# Side-chain replacements in a nanobody against CutA

The target was the bacterial divalent-cation tolerance protein CutA.

Target sequence: MNKNHHLAVYCTCPDENTAEGMAQTLVEEGLSACINIVPTVKSVYRWQGKTEAAAESLMIIKIAISNYEKIEQRIVELHPYELPEVIGVPIIAGLEPYLAWLTQPEKES

Starting nanobody, numbered sequentially along the chain: QVQLVESGGGLVQTGGSLRLSCAASGRTFSIFEMGWFRQAPGKEREFVSSIIVKVGVTFYANSVKGRFTISRDNAKNTVYLQMNSLKAEDTAVYYCAAPEKRKGPHRGGELWDYWGQGTQVTVSS

This is the structural model for those sequences.
């Protein structure tokens, strides 16, 4: 059990330009210390009664849990979808100095 | 139904500046974002810059960061692209574009729903 509770927040974007722009904004605004971008994922989903597939990009957004509400709201403001995928996955364990850095990245630089 | 009209293109020397404008009309309340793309002869159209109109957050292609600035005038439904320190490689037709906000990952058509006719920018030495 980590002391500060951290999340990996998953958010898909329609393309890599969107993912890069959103990731850069979220990091610059201090909402996340680090965001990984998977440039291409294949999304399979139900849409209007049919199963569809599409290529998307995936952001993996590492945060302290205390930032979740702020980052969710900001993603909604920046995201081109009305119903964006924004889901938090708990980080149960990690390298302690890295987890500390996620919480206070300005202090570690 | 949104119409986009670019202006401000022209001929300019290397190191010079130019300001492009894109005025939106029609059902502009549905516009989430406005942006600029460019296409040089024989090349694919590439993203240049965009701005999310409600919140003013800007995005830039790496090739133009620090040289180009996008801005907006929401009262006029207009965005501007200030292009400084122009290089020969910036020569292209510049297009204004706007997507509508979508409900989810629908995969019909282009991501950018509306396009202008384009304005030529030529950078000469």
């Amino acid at each position: 059990m980590n002391k500060n509770h951290h999340l990996a927040v998953y958010c898909t974007c329609p393309d890599e330009n969107t993912a890069e722009g959103m990731a850069q904004t979220l990091v610059e605004e201090g909402l996340s210390a680090c965001i990984n971008i998977v440039p291409t994922v294949k999304s399979v989903y139900r849409w209007q009664g049919k199963t569809e597939a599409a290529a998307e990009s995936l952001m993996i957004i590492k945060i302290a849990i205390s930032n979740y509400e702020k980052i969710e709201q900001r993603i909604v403001e920046l995201h081109p979808y009305e119903l964006p995928e924004v889901i938090g996955v708990p980080i149960i364990a990690g390298l302690e100095p890295y987890l500390a850095w996620l919480t206070q990245p300005e202090k570690e630089s | 139904q949104v119409q986009l009209v670019e202006s401000g293109g022209g001929l300019v020397q290397t190191g010079g500046s130019l300001r492009l404008s894109c005025a939106a009309s029609g059902r502009t309340f549905s516009i989430f974002e406005m942006g600029w793309f460019r296409q040089a002869p024989g090349k694919e159209r590439e993203f240049v810059s965009s701005i999310i109109v409600k919140v003013g957050v800007t995005f830039y292609a790496n090739s133009v960061k620090g040289r180009f600035t996008i801005s907006r005038d929401n009262a006029k439904n207009t965005v501007y692209l200030q292009m400084n320190s122009l290089k020969a490689e910036d020569t292209a037709v510049y297009y204004c574009a706007a997507p509508e906000k979508r409900k989810g990952p629908h995969r019909g058509g282009e991501l950018w729903d509306y396009w202008g006719q384009g304005t030529q920018v030529t950078v000469s030495s």

All structures were computed, and every effect on binding reflects a prediction model's assessment of the interface rather than a measurement.

## Round 1: G104N/P105A

The predicted effect of G104N/P105A, in the nanobody's CDR3 loop, was negative, and the starting design remained the baseline. Pro105 had rested against CutA Tyr45 and Tyr81, with a backbone hydrogen bond to Tyr45, while Gly104 had grazed CutA Trp47 and Tyr81. The variant could not be placed reliably on the target. Glycine permits unusual backbone angles and proline restricts them, so the pair may have shaped the loop, although their contributions were not separated.

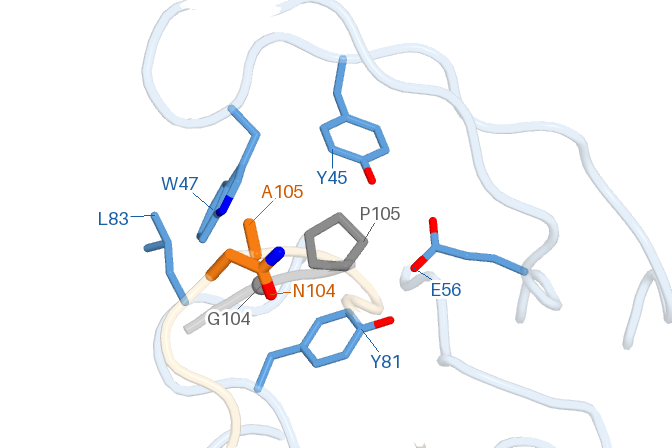
G104N/P105A laid onto the earlier pose, with old side chains in gray, new ones in orange and CutA residues, including Tyr45, Trp47 and Tyr81, in blue. Throughout, dashed lines are the polar contacts of just the one model drawn; the discussion ignores those that don't recur across predictions.

## Round 2: R107I

R107I lowered predicted affinity and was dropped. Arg107, in CDR3, had made only glancing contact with CutA Tyr45, Ala53, Ala54, Glu56 and Tyr81. No dependable binding geometry emerged with isoleucine. A long, flexible, positively charged side chain may have suited the neighborhood of Glu56 better than a branched hydrocarbon.

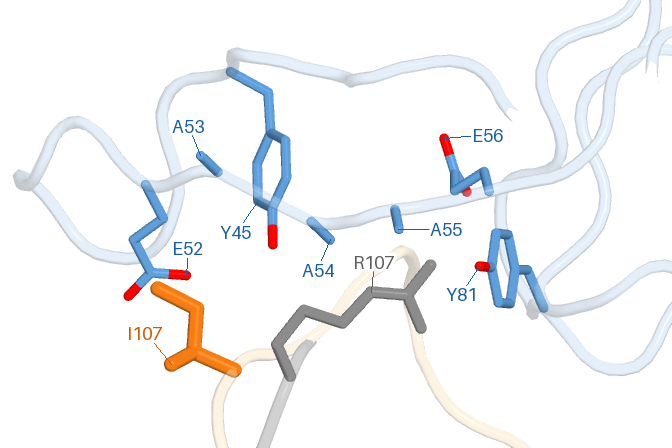
R107I beside CutA Tyr45, Ala54, Glu56 and Tyr81.

## Round 3: F32L/V57I

Predicted affinity was lower with F32L/V57I, and the baseline stood. Phe32 in CDR1 had lain against CutA His79 and Pro80, and Val57 in CDR2 against the target's helical residues Thr25 and Leu78. Both replacements preserved hydrophobic character, which suggested that shape mattered too. However, the variant's placement was uncertain, and this round could not assign the loss to either change.

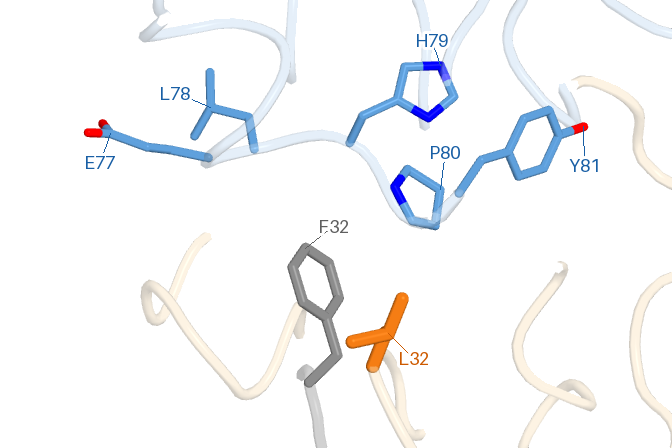
F32L near CutA Leu78, His79 and Pro80.

## Round 4: F32L/R102M

F32L/R102M had a strongly negative predicted effect and was discarded. It again removed the aromatic ring facing CutA His79 and Pro80, and it also altered CDR3 residue 102, whose backbone had been hydrogen-bonded to that of CutA Pro80 and Glu82. Methionine can in principle make the same main-chain bonds, but the modelled complex was too uncertain to show whether they survived.

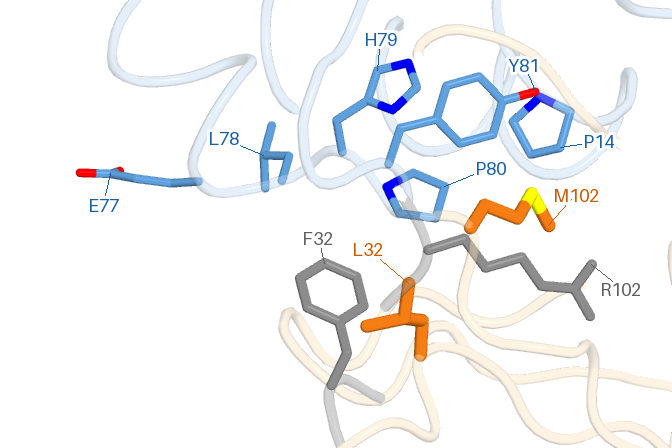
F32L/R102M with CutA His79, Pro80 and Tyr81.

## Round 5: I52W/G104V

With I52W/G104V, predicted affinity fell below the baseline, so neither replacement was kept. Ile52 in CDR2 had made a hydrophobic contact with CutA Leu78, and Gly104 had lightly touched CutA Trp47 and Tyr81. Tryptophan might have crowded the first site, or valine might have strained the loop at the second. No trustworthy pose was available to distinguish these possibilities.

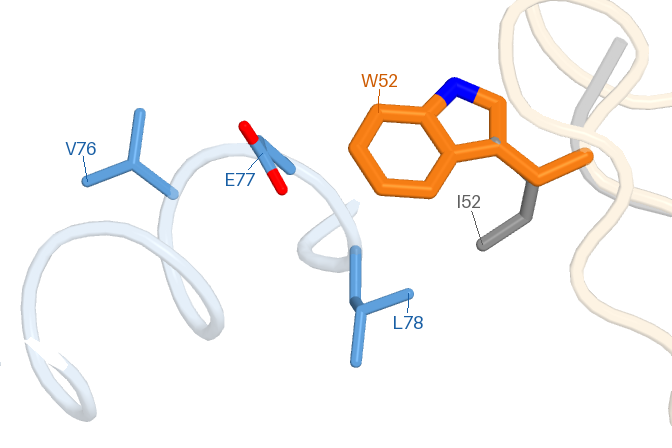
I52W laid onto the earlier pose, beside CutA Val76, Glu77 and Leu78.

## Round 6: R107Y

The predicted effect of R107Y was negative, and arginine stayed. Its light contacts around CutA Tyr45, Glu56 and Tyr81 gave way to a complex with no well-defined arrangement. An aromatic and an aliphatic replacement had now both fared worse, consistent with a role for arginine's charge or flexibility.

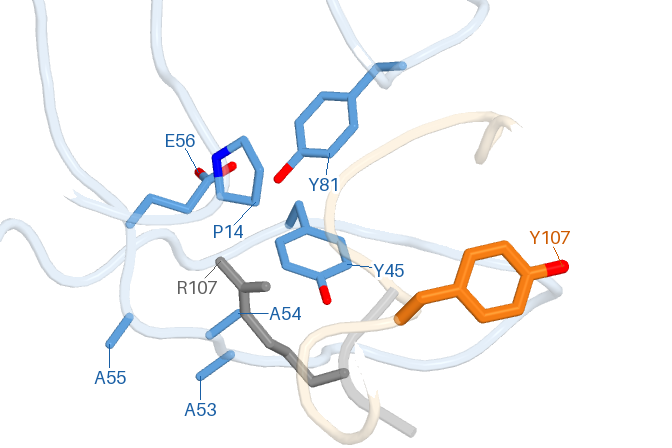
R107Y among CutA Pro14, Tyr45, Glu56 and Tyr81.

## Round 7: E33M/T58A

E33M/T58A gave much higher predicted affinity and became the baseline. Neither Glu33 in CDR1 nor Thr58 in CDR2 had been in steady contact with the target. Afterwards, Met33 just reached CutA Pro80, and Ala58 still had no consistent partner.

Other gains appeared elsewhere. Nanobody Phe59 met CutA Met22, while nanobody Arg107 settled against CutA Pro14 and formed a backbone hydrogen bond to CutA Tyr81. Removing a charge near the nonpolar Pro80 ring may have let the loops seat better, but the replacements were not tried separately, so neither could be credited alone.

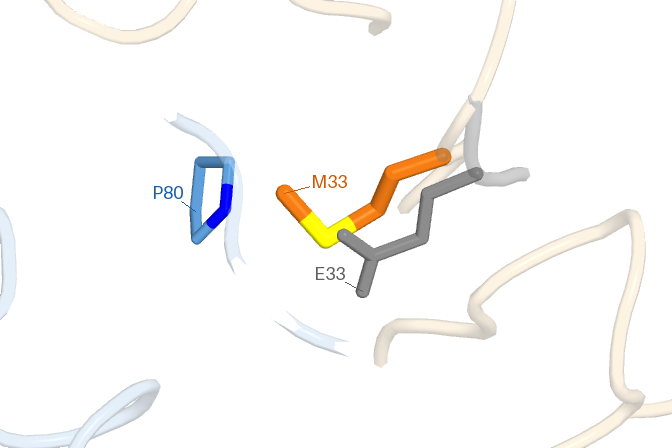
E33M next to CutA Pro80.

## Round 8: F59Y/H106M

F59Y/H106M lowered predicted affinity and was not carried forward. In CDR2, Tyr59 kept phenylalanine's contacts with CutA Gly21 and Met22. In CDR3, His106 had fitted against CutA Ser43, Tyr45 and Glu56, hydrogen-bonding to the glutamate, whereas Met106 lay against CutA Trp47.

Nanobody Arg107 exchanged its newly gained interactions for contact with CutA Tyr45, and Pro105 lost contact with CutA Leu83. A new hydrogen bond from framework Lys65 to CutA Gln24 did not compensate. Losing histidine's polar anchor was a plausible cause, although the added hydroxyl at position 59 could also have contributed.

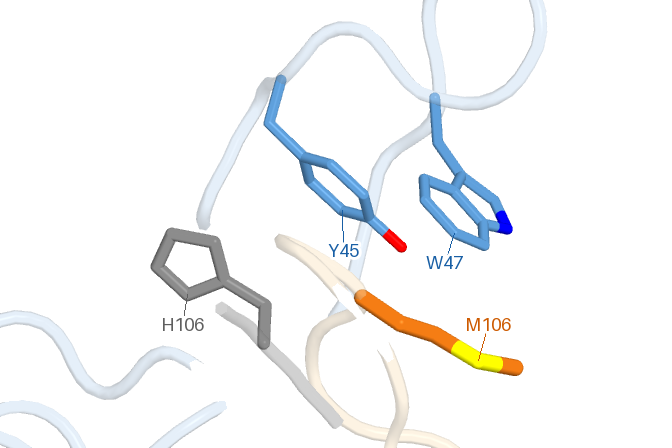
H106M near CutA Tyr45 and Trp47, with the old binder laid onto the new pose.

## Round 9: R102Y

R102Y had a positive predicted effect and joined the baseline. Like arginine, tyrosine contacted CutA Tyr81 and formed main-chain hydrogen bonds with CutA Pro80 and Glu82. Around it, nanobody Phe32 gained contact with CutA Leu78, Lys101 bonded to the backbone of CutA Val76, and the His106 backbone bonded to CutA Tyr45. Meanwhile, Arg107 left CutA Pro14, and Gly108 lost a backbone bond to CutA Tyr45. Since residue 102 kept the same partners, the ring may have helped by steadying the loop.

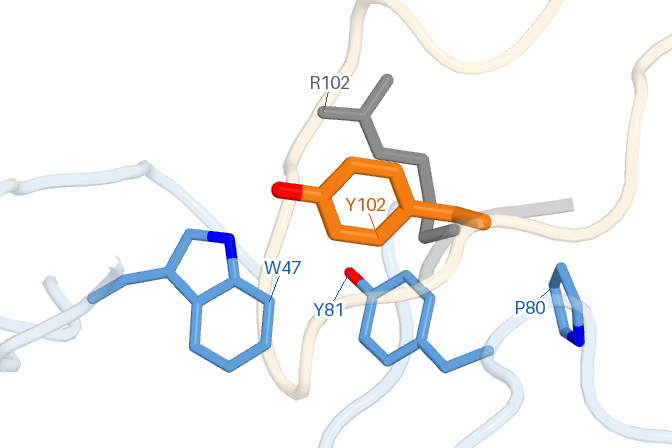
R102Y with CutA Trp47, Pro80 and Tyr81.

## Round 10: K103P

Predicted affinity was essentially unchanged by K103P, and the baseline kept lysine. Both residues only skimmed CutA Trp47, Glu82 and Leu83, although nanobody His106 lost contact with CutA Ser43 in the variant. Proline has neither a charge nor a backbone NH, so this CDR3 position apparently depended little on either in this design.

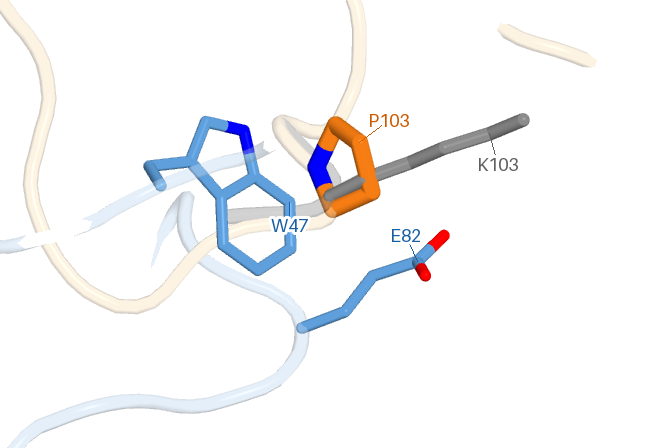
K103P beside CutA Trp47 and Glu82.

## Round 11: F59Q

F59Q was set aside because its predicted effect was negative. Phe59 had covered Gly21 and Met22 on a CutA helix, but glutamine retained only the Gly21 contact. A glycine leaves an open patch on a helix surface, which a broad nonpolar ring probably filled better than a flexible amide.

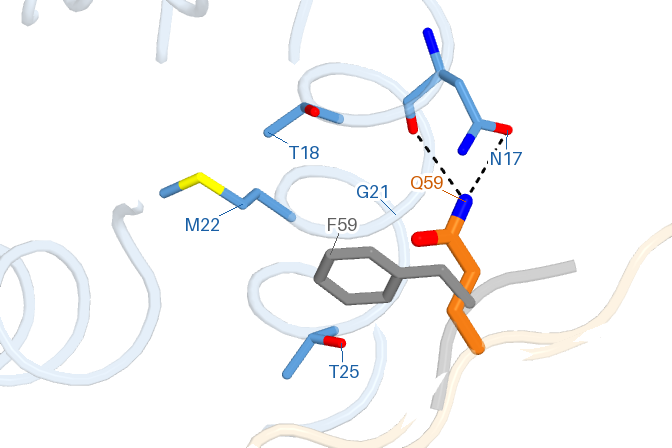
F59Q facing CutA Gly21, Met22 and Thr25.

## Round 12: F32W/I52F

Predicted affinity was far lower with F32W/I52F, which left the baseline in place. Nanobody Phe32 and Ile52 had converged on CutA Leu78, with Phe32 also covering CutA His79 and Pro80. Enlarging both side chains may have overfilled this shared space, but the variant yielded no credible pose to confirm it.

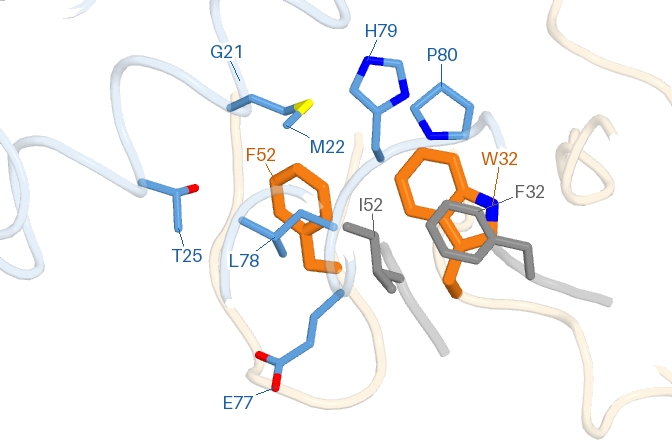
F32W/I52F around CutA Thr25, Leu78, His79 and Pro80.

## Round 13: G108H

The predicted effect of G108H was neutral, and glycine was retained. The backbone hydrogen bond from Gly108 to CutA Tyr81 gave way to a contact between histidine and CutA Trp47. Nanobody Arg107 lost its packing against CutA Tyr81 but gained hydrogen bonds with CutA Pro14 and Tyr45, while Lys101 and His106 lost their bonds to CutA Val76 and Tyr45, respectively. CDR3 seemed to have traded one set of interactions for another of similar value.

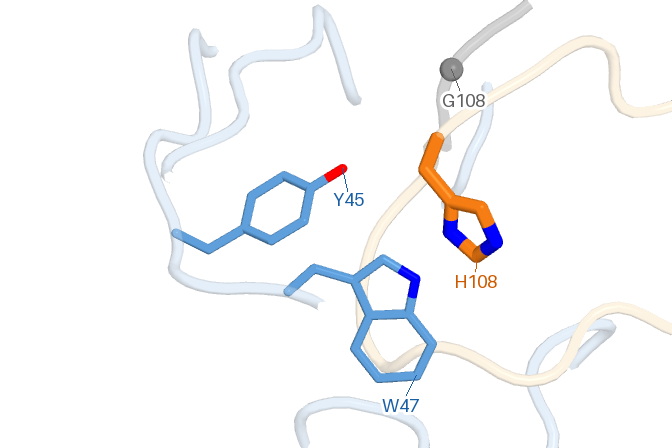
G108H near CutA Tyr45 and Trp47, with the old binder superimposed on the new pose.

## Round 14: F32L

On its own, F32L sharply lowered predicted affinity and was rejected. Phenylalanine had spanned CutA Leu78, His79 and Pro80, whereas leucine scarcely reached Pro80. Nanobody Lys101 also lost its hydrogen bond to CutA Val76 and its contacts with Pro80 and Tyr81. A new salt bridge from Lys101 to CutA Glu82 and a contact between Phe59 and CutA Thr18 did not make up the difference.

The ring thus appeared both to cover the target loop and to support the neighboring CDR3 contacts. This also made F32L a likely contributor to the losses in rounds 3 and 4.

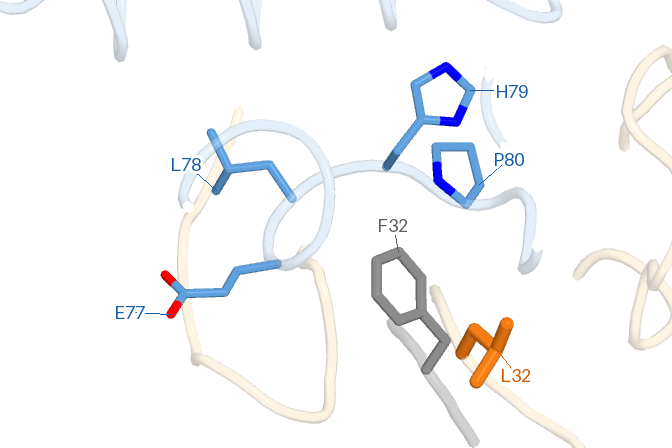
F32L opposite CutA Glu77, Leu78, His79 and Pro80.

## Round 15: P99A

P99A raised predicted affinity and was adopted into the baseline. Neither proline nor alanine at this position, near the start of CDR3, made lasting contact with CutA, so the contacts did not explain the gain. Relief of proline's backbone constraint was one possibility.

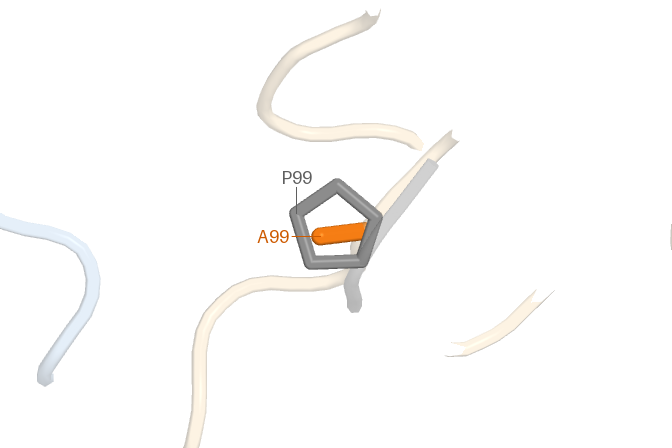
P99A, with no CutA residue close enough to be drawn.

## Round 16: Y102H/G108E

Y102H/G108E left predicted affinity about level and was not adopted. His102 preserved the main-chain bonds to CutA Pro80 and Glu82 but lost the contact with CutA Tyr81. Gly108 had brushed CutA Ala54 and Ala55 in this baseline, while Glu108 found no regular partner.

Nanobody Lys103 gained contact with CutA Trp47 and a main-chain bond to Leu83, Pro105 shifted from those residues to CutA Tyr45, and His106 lost its bond to CutA Glu56. These gains and losses may have cancelled.

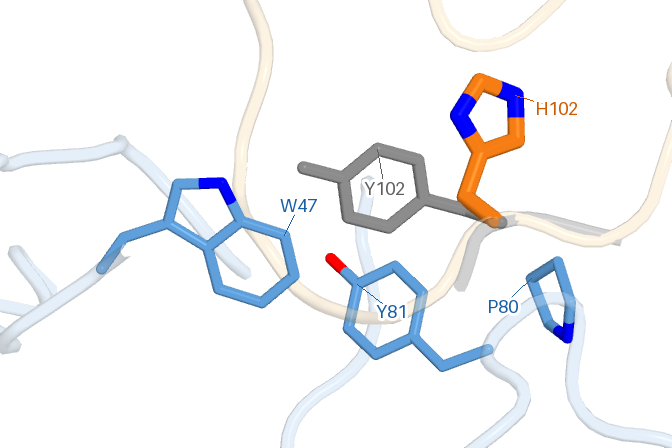
Y102H alongside CutA Trp47, Pro80 and Tyr81.

## Round 17: L111K

For L111K the predicted effect was negative, and leucine stayed. Leu111 in CDR3 had bridged CutA Pro14 and Pro80, but lysine held no stable contact with the target. The proline rings offered a nonpolar surface, which probably could not repay the cost of drawing a charged side chain out of water.

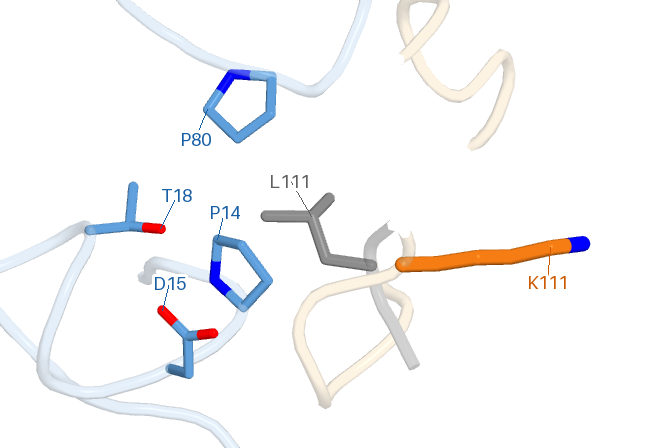
L111K near CutA Pro14, Asp15, Thr18 and Pro80.

## Round 18: F59I

F59I gave lower predicted affinity, so phenylalanine was kept. Like glutamine, isoleucine maintained contact with CutA Gly21 but lost Met22. The same loss with a polar and a nonpolar replacement suggested that the ring's reach and flat shape mattered beyond hydrophobicity alone.

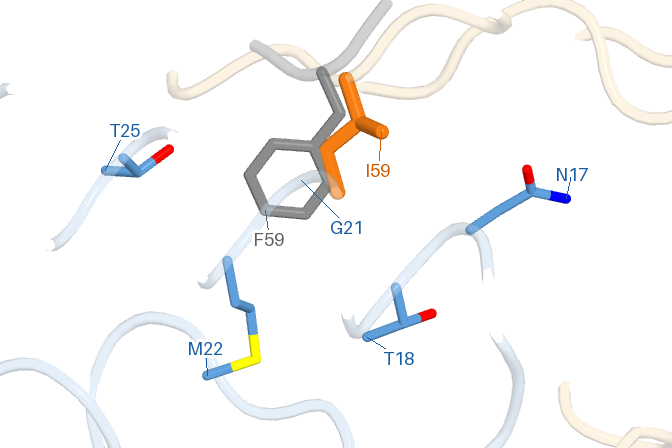
F59I beside CutA Thr18, Gly21 and Met22.

## The final design: E33M/T58A/P99A/R102Y

The best design was the baseline established in round 15. Its interface was modelled with confidence, and its predicted affinity was much higher than that of the starting nanobody.

Final sequence: QVQLVESGGGLVQTGGSLRLSCAASGRTFSIFMMGWFRQAPGKEREFVSSIIVKVGVAFYANSVKGRFTISRDNAKNTVYLQMNSLKAEDTAVYYCAAAEKYKGPHRGGELWDYWGQGTQVTVSS

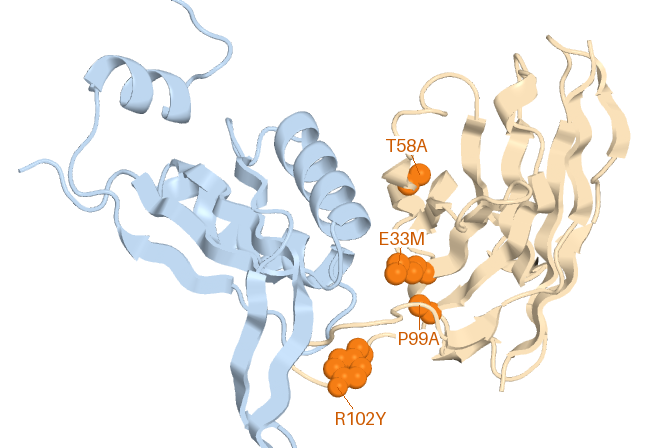
The final complex, with CutA in pale blue, the nanobody in pale orange and the E33M/T58A/P99A/R102Y side chains as orange spheres.

## What the predictions favored in a CutA binder

The modelled interface centered on CutA Leu78 through Glu82. The predictions favored phenylalanine at binder position 32 over Leu78, His79 and Pro80, aliphatic residues at 52 and 57 beside Leu78, and a nonpolar leucine at 111 between CutA Pro14 and Pro80. Phenylalanine at 59 best covered the target helix at Gly21 and Met22.

In CDR3, Lys101 and the backbone of residue 102 supplied hydrogen bonds to the target's main chain. Tyrosine was preferred to arginine at 102, and histidine was tolerated alongside G108E. Pro105, His106 and Arg107 engaged the region around CutA Tyr45, Trp47, Glu56 and Tyr81, with histidine providing a polar partner for Glu56. Positions 103 and 108 accepted change without benefit, whereas E33M/T58A and P99A improved predicted affinity with little or no direct contact.

The predictions argued against leucine at 32, glutamine or isoleucine at 59, lysine at 111, and isoleucine or tyrosine at 107. On the less specific evidence of paired replacements, they also discouraged enlarging residues 32 and 52 together or disturbing the Gly104, Pro105 and His106 segment.